# Designing a minibinder against an RsbRD N-terminal domain

The target is a bacterial protein annotated as containing an RsbT co-antagonist RsbRD N-terminal domain. Its binding site spans several helices and a loop, mixing hydrophobic side chains with charged ones.

Target sequence: MSNTLNILITKNQDQILEKWLSLRLSFFSKQKQSLIMTQKDQFQNPIRHQLQEGLKDILENFEKKGEKFKEALEQICRILAIQDFPPSKAMALFYELKEIVREFTKKTGVGFNAKDWVEFNSAIETMTLEAFDCYSAHREKIYQLKVDESKNKAFMLLKKAGI

Starting binder, 83 residues: EEREEERETIEFLKEQFLYLILQLEEEAKESGVSEREIRELLRILFEADSEEELKDFFKLYKKLYREVRRARRRRRRRRRRRR

Computed backbone of the complex, before any changes:
């Protein structure tokens, strides 16, 4: 039997996605919010579209998961690692879905039992743990790229000094 | 102030460009295009302090993007012509 909260997500997917993006956008400064919303060059603002597509894929594949869910999680976590939020703020994205879904149960009057709620929360927790592993790998790669560039810069300075 | 807005714009662009580099690097590994040019993009990105300095990034990025796409198209054609 399908979980009532999964059915609610499917029926309200566009509204949930809009709320999720809006809530995440509020974490940025007003200047960054403006750039995210108004920069239309696909090479100067690819992240907005890619985050929206990733979150959409999460919602579409939330119950069954599969390859598309995993690919979406990877894409989202890459973006989170690039944006350099503390890990707690990066992972909060996935907990935001829990709060949004709870708001929609109140808005729509949809009832659910404790089993459905426990299963939904477990899915959020599992996704967040998988996201943390993925985020950490991307963050480590980006850090290593920065370290490698610093080493190359220091090597060039020593070479100029004749050491 | 105006200095802070300029800094945030540069930070925003660097985030976007880092996304582009990482996506290109993943595609380049599949096509065999040189990692040295990817590292040059990263050098430009990490060292840039202004929008002017990011112009060099965009020129090199577009060149590499075309090379990666050409290499991928050649691999697809070879796989189709296996006789």
């Amino acid at each position: 039997m399908s979980n009532t909260l999964n059915i609610l997500i499917t029926k309200n997917q566009d509204q949930i996605l809009e709320k999720w993006l809006s809530l995440r956008l509020s974490f940025f400064s007003k200047q960054k919010q403006s750039l995210i919303m108004t920069q239309k060059d696909q090479f100067q603002n690819p992240i907005r579209h890619q985050l929206q597509e990733g979150l959409k894929d999460i919602l579409e594949n939330f119950e069954k998961k599969g390859e598309k869910f995993k690919e979406a999680l990877e894409q989202i976590c890459r973006i989170l690692a690039i944006q350099d939020f503390p890990p707690s703020k990066a992972m909060a994205l996935f907990y935001e879905l829990k709060e949004i879904v709870r708001e929609f149960t109140k808005k729509t009057g949809v009832g659910f039992n404790a089993k459905d709620w426990v299963e939904f929360n477990s899915a959020i927790e599992t996704m967040t743990l998988e996201a943390f592993d993925c985020y950490s790998a991307h963050r480590e790669k980006i850090y290593q790229l920065k370290v490698d560039e610093s080493k190359n810069k220091a090597f060039m300075l020593l070479k100029k000094a004749g050491i | 102030e105006e200095r802070e807005e300029e800094r945030e714009t540069i930070e925003f662009l660097k985030e976007q460009f880092l996304y582009l580099i990482l996506q290109l690097e993943e595609e380049a590994k599949e096509s065999g295009v040189s990692e040295r040019e990817i590292r040059e993009l990263l050098r430009i990105l990490f060292e840039a302090d202004s929008e002017e300095e990011l112009k060099d990034f965009f020129k090199l990025y577009k060149k590499l993007y075309r090379e990666v796409r050409r290499a991928r198209r050649r691999r697809r054609r070879r796989r189709r012509r296996r006789r």

The binder's first helix runs from target Q31 and K32, past the loop around F43, to I82 and I142. Its second helix meets target L145 and E149, and its third meets F43.

All structures and outcomes here are model predictions, not experimental results. Each variant is built on, and compared with, the current lead, initially the starting binder. Edits always name binder residues.

## 1. E5→D + E47→K + F58→Y

Computed binding holds level, so the edits are not kept. D5 still touches target Q31, and Y58 rests on target F43 as phenylalanine did. K47 removes a negative charge near target E149 but forms no lasting contact.

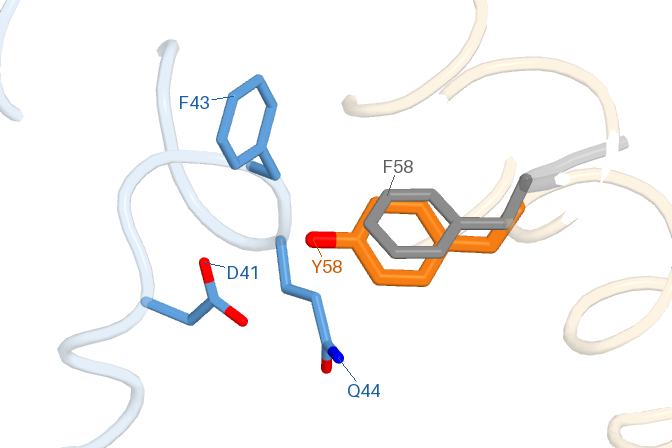
F58→Y beside target D41, F43 and Q44, with the old side chain gray, the new one orange and target residues blue. Only one of the repeated predictions is pictured each time, with dashes for its possible hydrogen bonds; a bond that most other predictions lack is treated as absent in the text.

## 2. E15→K + L22→I + E47→L

Computed binding goes down sharply, and the variant is dropped. With no reliable pose, only the old contacts offer clues. E15 paired with target K32, which a lysine would probably repel. L22 lay against target R78, I82 and I142, where branched isoleucine may fit differently.

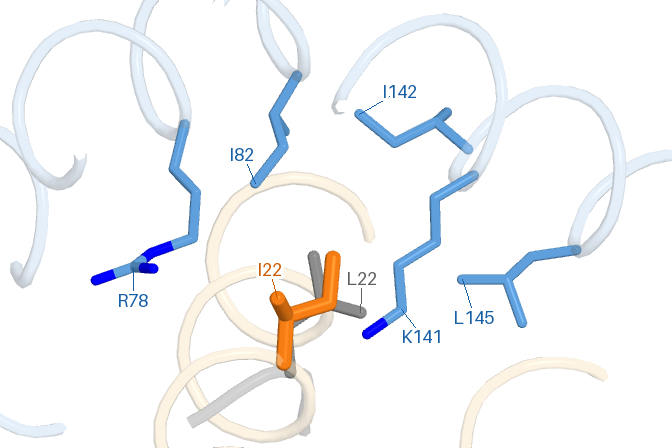
L22→I near target R78, I82, K141, I142 and L145.

## 3. L22→F + E47→R + Y61→F

Computed binding goes up, and this variant becomes the current lead. F22 keeps leucine's contacts, and its broader ring also reaches target K141 and L145. R47 replaces a like-charge encounter with a salt bridge to target E149, while F61 stays on target F43. Fuller packing and charge pairing are both plausible causes, but cannot be separated here.

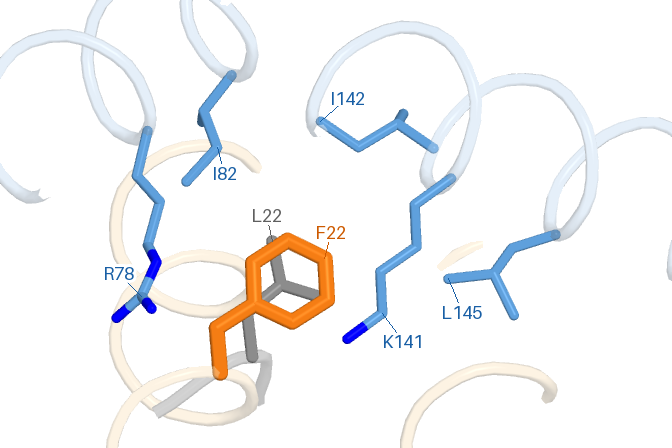
L22→F among target R78, I82, K141, I142 and L145.

## 4. E15→S + Q23→A + E26→A

Computed binding goes down steeply, leaving no dependable pose, and the lead stands. The edits remove two acids that formed salt bridges, E15 with target K32 and E26 with target R78. Q23 only grazed that arginine. Serine is also probably too short to match E15's packing on target I82 and Q83.

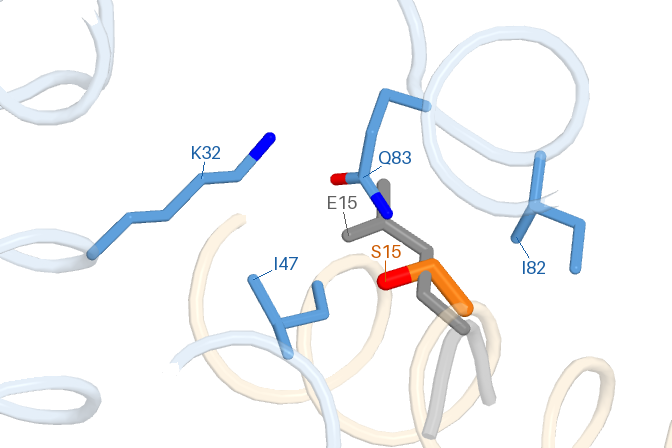
E15→S near target K32, I47, I82 and Q83.

## 5. E5→D + Y19→F + E26→Y

There is no real change in computed binding, and the lead stays. F19 loses the hydrogen bond to target Q50 and the contact with R78, but remains against P46, I47, I79 and I82. Y26 gives up the salt bridge to target R78, and D5 still meets target Q31. Neither lost polar bond appears essential.

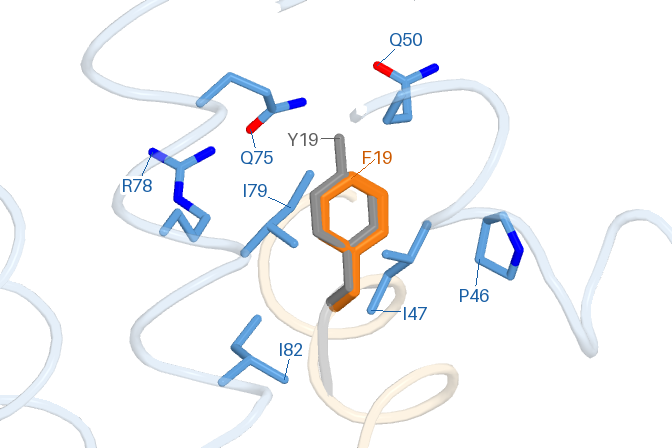
Y19→F among target P46, I47, Q50, Q75, R78, I79 and I82.

## 6. E8→T + F12→W + R47→N

Computed binding goes down, so these edits are discarded. T8 loses glutamate's hydrogen bond to target S29. N47 trades the salt bridge for hydrogen bonds to target E149 and K153. W12 extends its packing to target Q39 and Q44, a reminder that touching more residues need not improve a design.

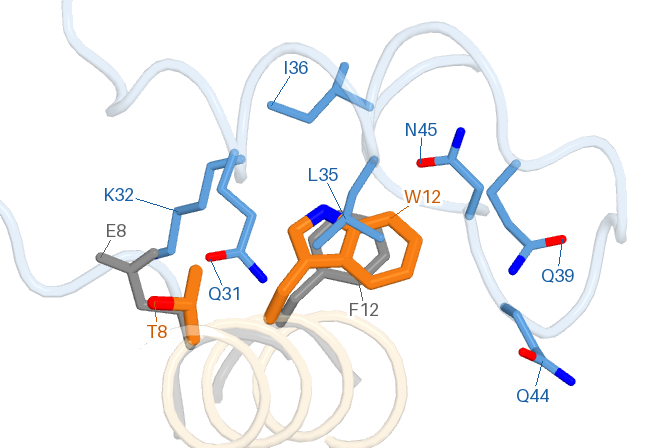
F12→W and E8→T beside target Q31, K32, L35, I36, Q39, Q44 and N45.

## 7. F22→Y + E26→I

This pair sends computed binding down and is not kept. Y22 gains a hydrogen bond to target H138 but leaves K141 and L145. I26 touches target R78 without pairing with its charge, and binder E25 loses its salt bridge to target K141. The hydroxyl may draw the ring out of a better position.

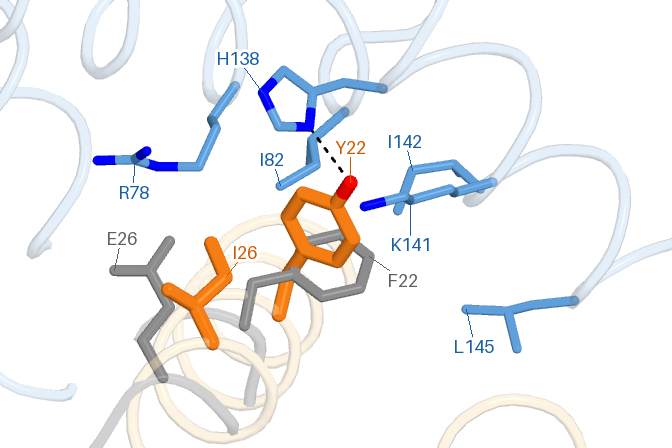
F22→Y and E26→I near target R78, I82, H138, K141, I142 and L145.

## 8. E8→D + L18→F

Computed binding goes down, and the lead is unchanged. D8 preserves the hydrogen bond to target S29. F18 keeps target I82 but loses I142, and binder E26's salt bridge to target R78 disappears. The bulkier ring may shift the helix, though the shorter acid could also contribute.

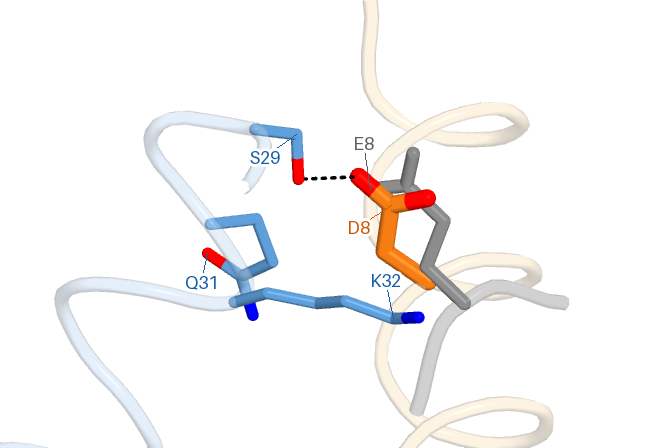
E8→D beside target S29, Q31 and K32.

## 9. E15→I + R43→Y

Computed binding goes down by a wide margin, with no trustworthy pose, and the variant is set aside. Binder R43 only brushed target E149 and N152, whereas isoleucine cannot replace E15's salt bridge to target K32. Together with variants 2 and 4, this suggests that the acid at position 15 matters.

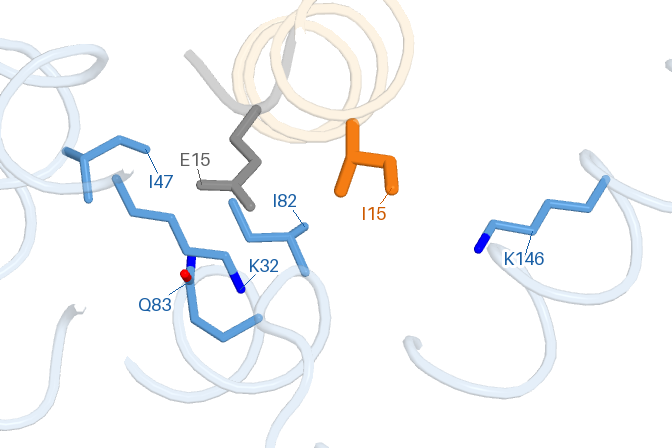
E15→I near target K32, I47, I82, Q83 and K146.

## 10. E15→D + F22→Y

Computed binding goes down, so neither edit is carried forward. D15 keeps the charge and the complex keeps a pose, but the shorter acid no longer reaches target K32 or Q83. Y22 again bonds to target H138, this time leaving I82 and L145. Either change could explain the decline.

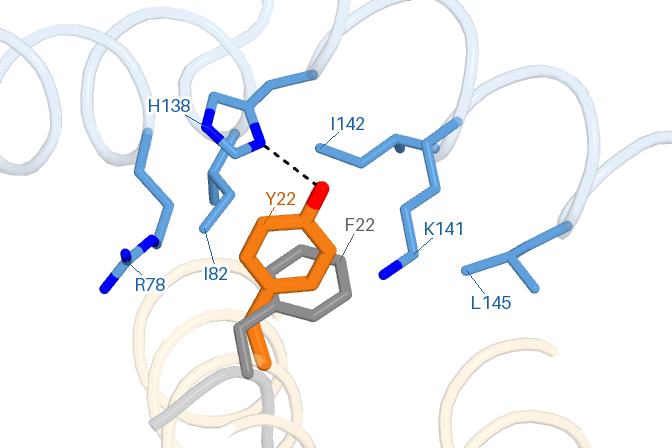
F22→Y among target R78, I82, H138, K141, I142 and L145.

## 11. E8→M + F22→W + F46→Y

Here computed binding goes down, and the lead remains. M8 loses the hydrogen bond to target S29, and binder E5 and T9 let go of target Q31, suggesting a loosened helix end. Like tyrosine, W22 meets target H138 at the expense of L145. Y46 retains phenylalanine's contacts.

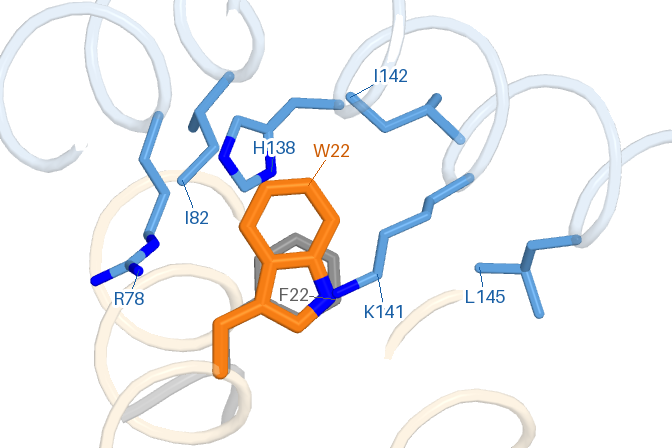
F22→W among target R78, I82, H138, K141, I142 and L145.

## 12. E4→Q + Q16→N + Y19→F

Computed binding stays about the same, and the edits are not adopted. Position 4 has no stable target contact before or after. N16, although shorter, still lies along target Q44 to I47 and bonds to the I47 backbone. F19 again packs well without the hydrogen bond to target Q50.

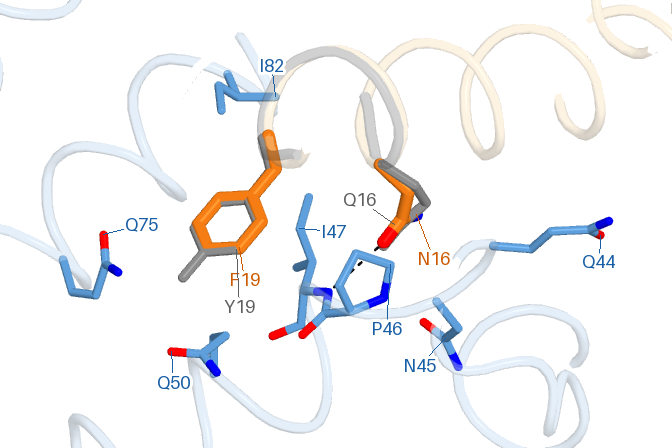
Y19→F and Q16→N beside target Q44, N45, P46, I47, Q50, Q75 and I82.

## 13. E8→W + F46→R

Computed binding goes down drastically, no credible pose remains, and the variant is dropped. Binder F46 covered target L145, K146 and E149. Arginine probably suits that leucine poorly and may repel the lysine. Tryptophan also puts a bulky ring where E8 bonded to target S29, so the cause is uncertain.

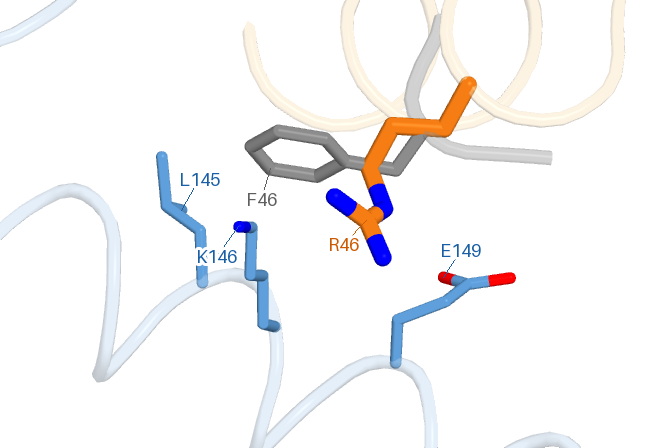
F46→R near target L145, K146 and E149.

## 14. E26→D + F58→Q

Computed binding goes up, making this variant the current lead. D26 maintains the salt bridge to target R78. Q58 still touches target F43, and its amide adds hydrogen bonds to D41 and Q44, which phenylalanine cannot make. Binder K62 also settles against target F43. Better engagement of the loop is a likely explanation, although neither edit is tested alone.

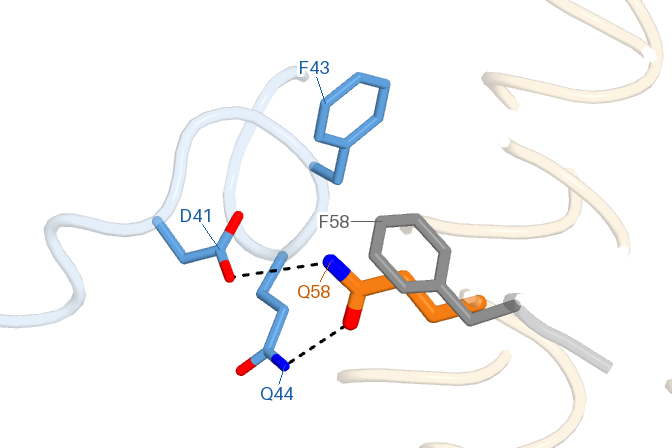
F58→Q beside target D41, F43 and Q44.

## 15. E4→Q + Q16→N

Computed binding is essentially unchanged, so the current lead stays. Q4 makes no lasting target contact. N16 keeps the bond to the target I47 backbone and adds one to the Q44 backbone, without evident benefit.

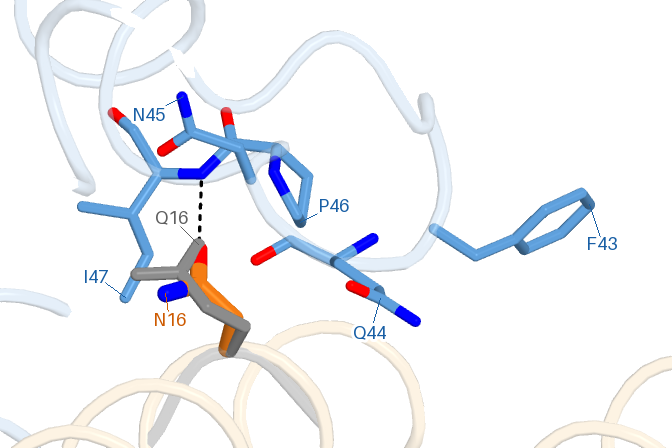
Q16→N beside target F43, Q44, N45, P46 and I47.

## What this target wants

Variant 14 is the best design overall, with higher computed binding than the start and a confidently predicted interface. It carries L22→F + E26→D + E47→R + F58→Q + Y61→F.

Final sequence: EEREEERETIEFLKEQFLYLIFQLEDEAKESGVSEREIRELLRILFRADSEEELKDFQKLFKKLYREVRRARRRRRRRRRRRR

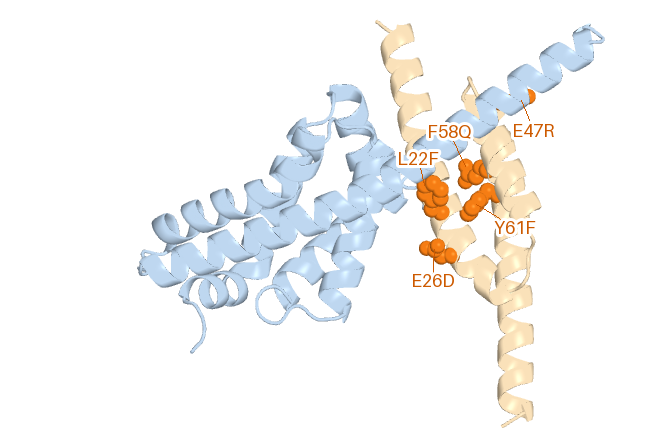
The final complex, with the target pale blue, the binder pale orange and side chains that differ from the start as orange spheres.

Since edits always come in groups, preferences at single positions are inferences. The predictions favor a hydrophobic core on the binder's first helix: F12 against target L35 and I36, L18 against target I82 and I142, and tyrosine or phenylalanine at 19 against target P46, I47 and I79. Position 22 fares best as phenylalanine, reaching target L145, which an aromatic residue at binder position 46 also covers.

Around that core, they favor polar side chains with the right reach: E8 for target S29, E15 for target K32, R47 for target E149, and Q58 for target D41 and Q44. Binder position 16 accepts either amide. D26 pairs with target R78, though a salt bridge there appears optional.

The changes to avoid, judging by these predictions, are replacing E8 or E15, enlarging the side chains at 12 or 18, placing isoleucine, tyrosine or tryptophan at 22, and putting arginine at 46.